The target is the ribonuclease P protein component from Sphingobacteriaceae.

Target sequence: MNTFHKEERLCSRKYLDLLFKNGSSFLLYPFRISYLFVPEAAAFPAQIVINVAKKRYKRAVDRNLLKRRTREVYRLHKQEFLYQHLAQPDRQLLLAVQFVGKQKYAFPFLEKKLCAALKKLTTSLEDVQGS

Starting nanobody sequence: QVKLQESGGGLVQPGGSLRLSCASSVPISSGFILGWYRQAPGKQRELVAGIIAGDDELYADSVKGRFTISRDDAKNTVFLQMNSLTTEDTAVYYCNALMKKKGLYETYWGQGTQVTVSS

Every structure and outcome described here is a computational prediction, and none has been tested in the laboratory.

The first mutant carries E106V in the nanobody's CDR3, and its predicted affinity is higher. The original glutamate rests against target V128, whereas the valine only grazes target D127. Elsewhere, binder I33 gains a contact with target V38, and binder L104 loses one with target E126. Valine makes too little contact to explain the gain directly, but removing a negative charge near the target's acidic E126 and D127 may help. This mutant becomes the incumbent, the design on which further swaps are made.

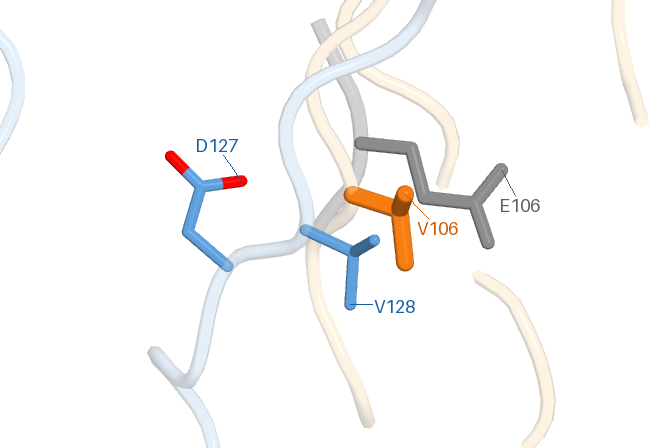
E106V is shown with the old side chain in gray, the new one in orange, and target D127 and V128 in blue. Here and below, any dashes link polar atoms that lie close in one sampled model; a bond that most other predictions lack is treated as absent in the text.

T107S, also in CDR3, is predicted to be very harmful. The threonine lies against target Q88, hydrogen-bonds to target R91 and forms a backbone hydrogen bond with target G130. Serine keeps only the bond to R91, and binder A53 loses its contact with target N22. Both side chains have a hydroxyl, so threonine's extra methyl probably matters, whether for packing or for holding the backbone extended.

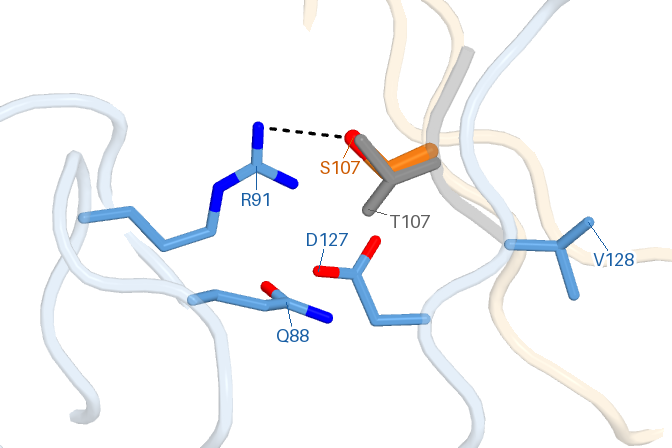
T107S is shown with target Q88, R91, D127 and V128.

With Y108S in CDR3, predicted affinity decreases sharply. Tyrosine only brushes target G130, and serine makes an equally faint contact with target S131. Binder I33 loses its contact with target V38, binder A53 trades packing against target N22 for a backbone hydrogen bond, and binder Y105 gains a backbone bond with target V128. These mixed changes do not explain so large a loss. The ring may instead support the loop's own shape.

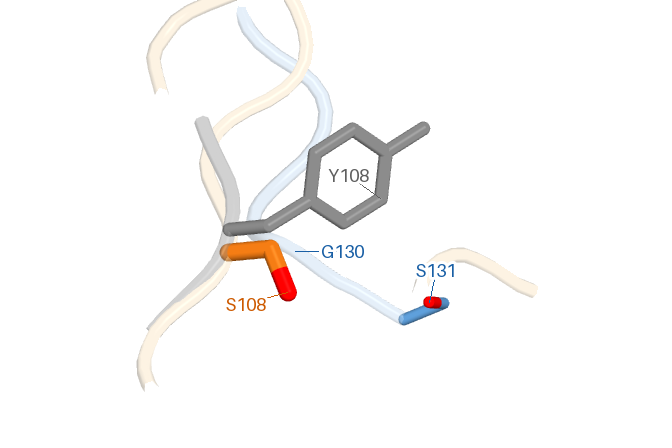
Y108S appears beside target G130 and S131.

The next mutant has N96R in CDR3, and the predicted effect is strongly negative. In the incumbent, the asparagine hydrogen-bonds to target R91. The mutant cannot be placed reliably on the target, so its contacts are unknown. A likely cause is that a small, neutral partner for R91 gives way to a long side chain that shares its positive charge.

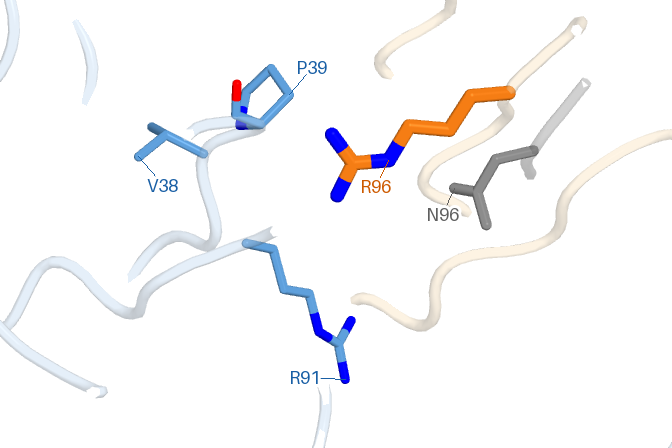
N96R is drawn with target V38, P39 and R91.

In CDR2, the swap A53F makes the modelled interface deteriorate severely. Alanine's methyl group sits against target N22, while the phenylalanine mutant has no trustworthy binding pose. A spot that a methyl already fills may leave no room for an aromatic ring.

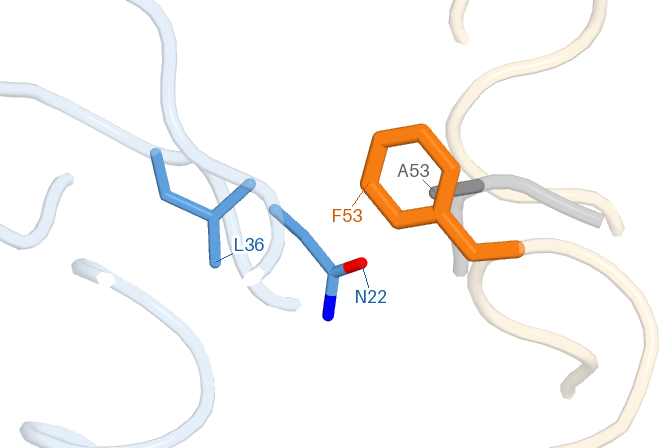
A53F is shown near target N22 and L36.

Y108A in CDR3 gives a much lower predicted affinity. Although the tyrosine has only a glancing contact with target G130, the alanine mutant yields no dependable model of the complex. Serine and alanine both fare badly, which suggests that the loss of the large ring matters more than the polarity of its replacement.

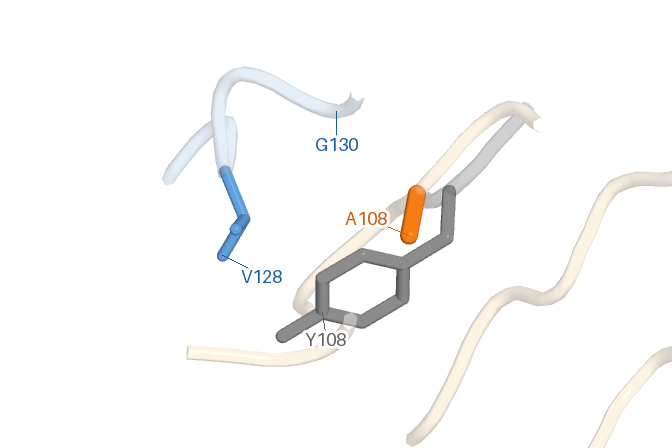
Y108A appears with target V128 and G130.

The CDR2 swap D56L is predicted to be highly harmful. The aspartate forms a salt bridge with target K21, hydrogen-bonds to target N22 and lies against target L18 and K21. Leucine could in principle supply nonpolar contact, but it can make neither polar interaction. That may be why the mutant's position on the target becomes uncertain.

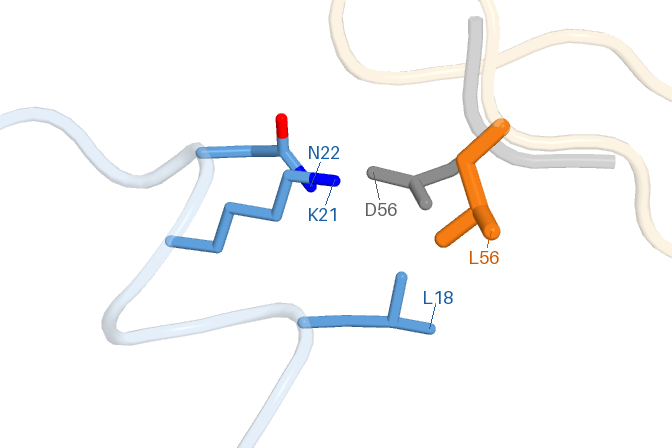
D56L is laid onto the incumbent's pose, beside target L18, K21 and N22.

For Y105N in CDR3, predicted affinity is far lower. The incumbent's tyrosine leans on target L125, and its backbone hydrogen-bonds to that of target S124. No reliable pose emerges for the mutant. Asparagine has the same backbone groups to offer, so the missing ingredient is probably the ring's broad packing surface.

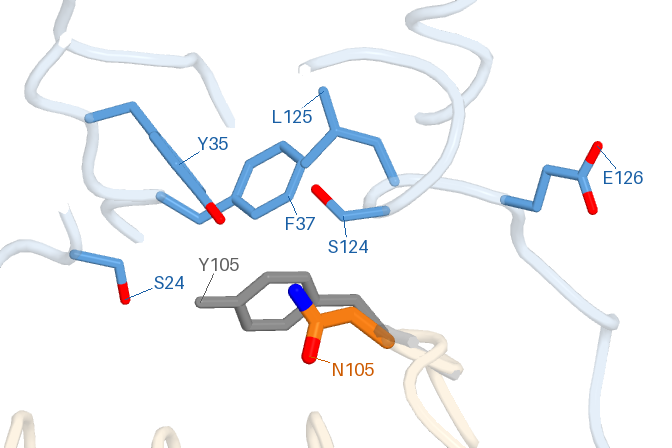
Y105N is overlaid on the incumbent's pose, with target residues including F37, S124, L125 and E126.

At the same position, Y105D has a strongly negative predicted effect. The complex is again too uncertain to show what becomes of the contacts with target S124 and L125. Aspartate might be repelled by target E126, but neutral asparagine also does badly, so loss of the aromatic ring is the simpler explanation for both.

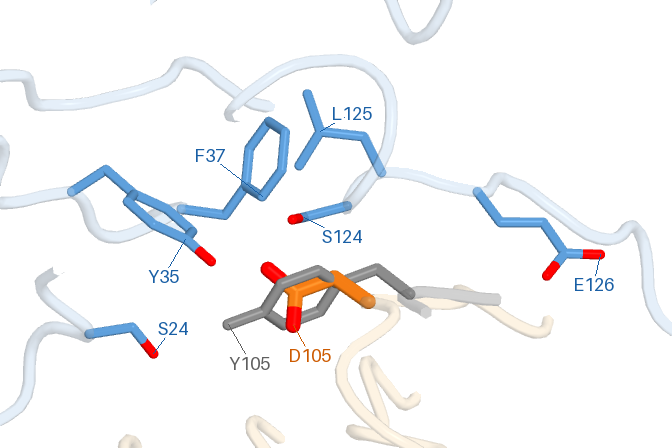
Y105D is drawn among target S24, Y35, F37, S124, L125 and E126.

With L104R in CDR3, predicted affinity increases. Leucine rests against the small, polar target S124, whereas arginine forms a salt bridge with target D127. A long, positively charged side chain appears to suit this acidic stretch near the end of the target chain. The mutant becomes the incumbent, so both E106V and L104R are carried forward, and neighbouring CDR3 residues now have somewhat different contacts.

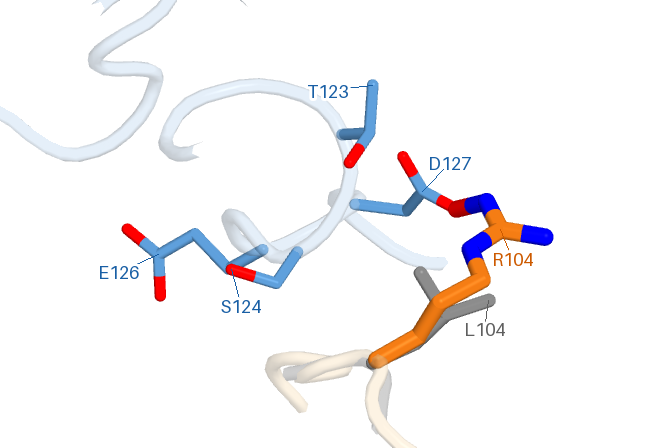
L104R is shown with target T123, S124, E126 and D127.

T107Q in CDR3 is predicted to be harmful. In the new incumbent, the threonine touches target Q88, hydrogen-bonds to target R91 and E126, and pairs its backbone with target D127 and Q129. Glutamine hydrogen-bonds to Q88 and R91 but gives up the E126 bond and the backbone pairing. Binder I52 gains a contact with target L18 and binder R104 a salt bridge with target E126, without making up the difference. Together with the serine result, this suggests that threonine's short, branched shape helps align CDR3 with the target's tail.

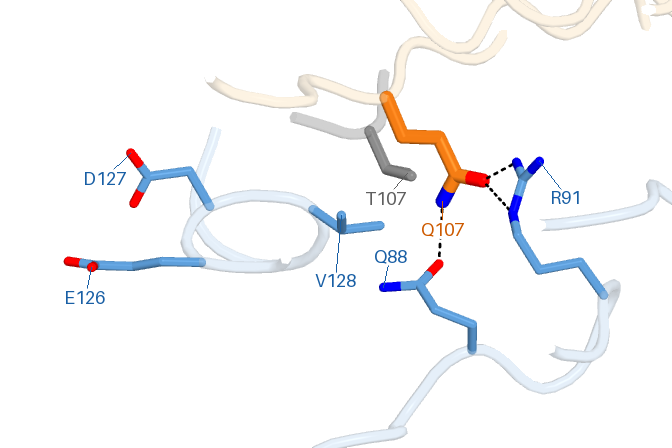
T107Q appears with target Q88, R91, E126, D127 and V128.

The CDR3 swap L98K makes predicted affinity decrease steeply. Leucine nestles among target F37, R91 and E126, while the lysine mutant finds no convincing placement. Lysine could conceivably pair with E126, but it would also bring positive charge close to R91 and remove a branched hydrophobic partner for F37. Those costs seem to dominate.

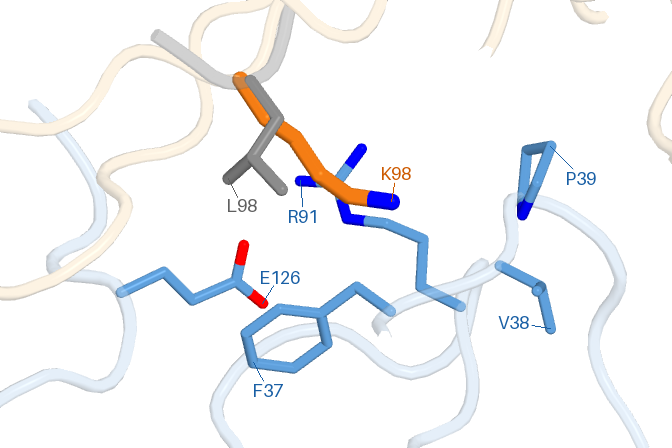
L98K is laid onto the incumbent's pose, with target F37, V38, P39, R91 and E126.

With I33V in CDR1, the modelled interface deteriorates greatly. Isoleucine covers target F37, V38 and P39, and valine, one carbon smaller, no longer reaches V38. Also lost are the contact of binder F32 with target L36, the hydrogen bond from binder D56 to target N22, and the salt bridge from binder R104 to target D127. In exchange, binder I52 meets target L18, and binder A53 and Y105 gain backbone hydrogen bonds to target N22 and E126, respectively. A small change at this central spot seems to alter how the whole nanobody sits.

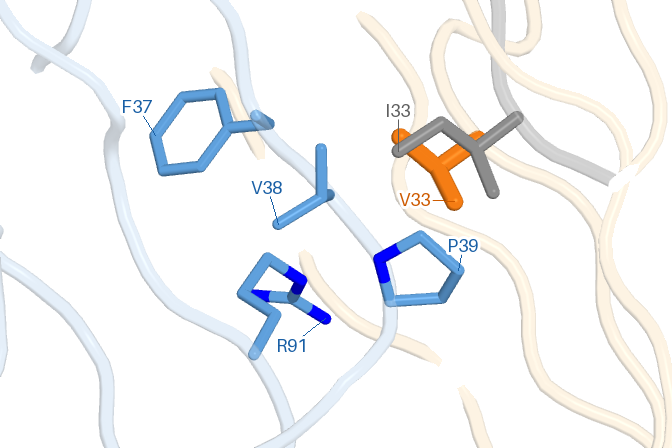
I33V is shown against target F37, V38, P39 and R91.

The mutant with Y108E in CDR3 has a far lower predicted affinity. In this incumbent the tyrosine lies against target Q129, and with glutamate the binding pose is unresolved. Negative charge may be unwelcome near the acidic tail, but the poor results with serine and alanine point to a shared cause in the missing ring.

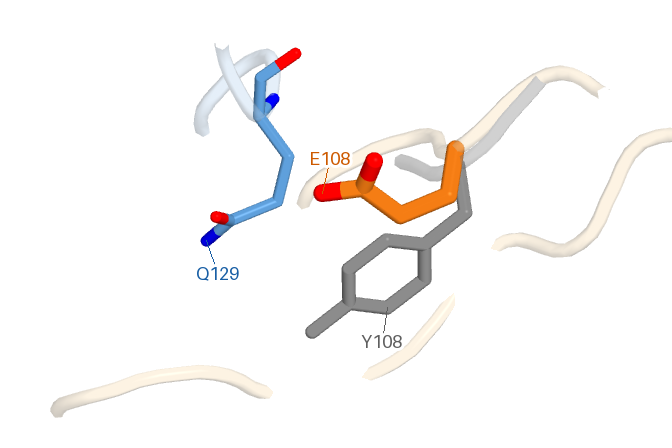
Y108E is overlaid on the incumbent's pose, next to target Q129.

I33L in CDR1 is predicted to be very harmful. Leucine keeps isoleucine's contacts with target V38 and P39, but touches target R91 in place of F37. Binder F32 and A53 lose their contacts with target L36 and N22, and the salt bridge from binder R104 to target D127 disappears. New contacts of binder I52 and Y105 with target L18 and Y35 do not compensate. Valine preserves isoleucine's branch point and leucine its size, so the site appears to need both.

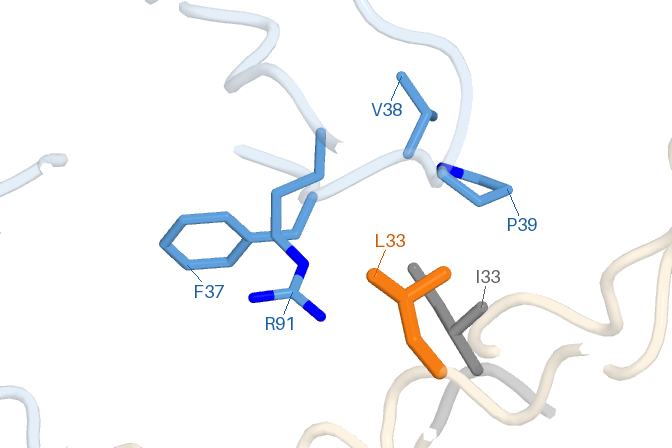
I33L is drawn with target F37, V38, P39 and R91.

For L58P in CDR2, the predicted effect is strongly negative. Leucine spans target K14, L18 and P39, and the proline mutant cannot be positioned with any certainty. Proline has less reach, restricts the backbone and lacks an amide hydrogen, so it may both remove packing and distort the nanobody's strand.

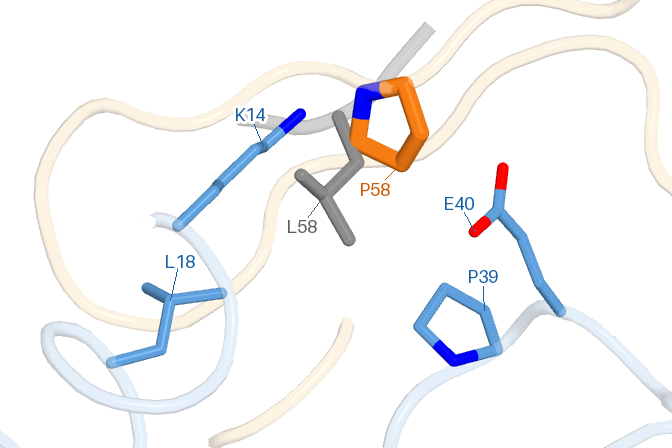
L58P appears with target K14, L18, P39 and E40.

L58I, at the same CDR2 position, gives a much lower predicted affinity. Isoleucine retains the contacts with target L18 and P39 but exchanges target K14 for E40, while binder K100 gains a hydrogen bond to target S24. These modest shifts do not fully explain the size of the loss. Taken with the proline result, they suggest that leucine's particular shape and its reach toward the target helix matter.

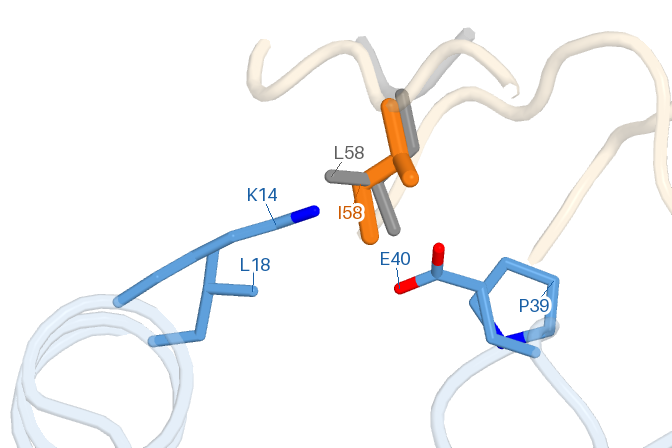
L58I is shown beside target K14, L18, P39 and E40.

The best design overall is the incumbent carrying E106V and L104R. Its predicted affinity is much higher than that of the starting nanobody, although confidence in its modelled interface is only moderate.

Final nanobody sequence: QVKLQESGGGLVQPGGSLRLSCASSVPISSGFILGWYRQAPGKQRELVAGIIAGDDELYADSVKGRFTISRDDAKNTVFLQMNSLTTEDTAVYYCNALMKKKGRYVTYWGQGTQVTVSS

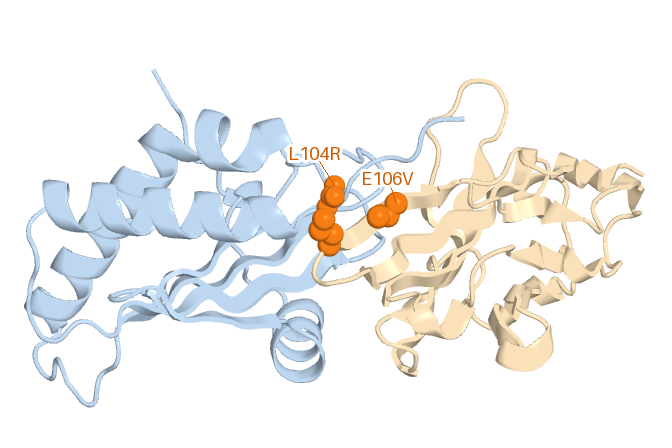
The whole final complex is shown with the target in pale blue, the binder in pale orange, and the side chains changed by L104R and E106V as orange spheres.

Against this target, the predictions favor a closely fitted hydrophobic centre over target F37, V38 and P39, extending toward the helix at K14 and L18. On the binder, that means isoleucine at 33 and leucine at 58 and 98, supported by F32, L47 and I52. Around that centre they favor matched polar partners: binder D56 for target K21 and N22, with a small alanine at 53 alongside, and neutral binder N96 and T107 for target R91. The binder's framework residues Y37, R45 and W109 engage target D90, though no swap tests their importance.

Along the target's acidic tail, the predictions favor a more positive CDR3, with arginine at 104 to pair with target D127 and valine in place of glutamate at 106, while tyrosines stay at 105 and 108. They argue against replacing those binder rings with smaller or acidic side chains, adding bulk at 53, removing the acid at 56, putting proline at 58, or placing positive charge at 96 or 98 near target R91. Even the conservative swaps tried at binder positions 33, 58 and 107 are predicted to be very costly, so exact side-chain shape appears to matter there.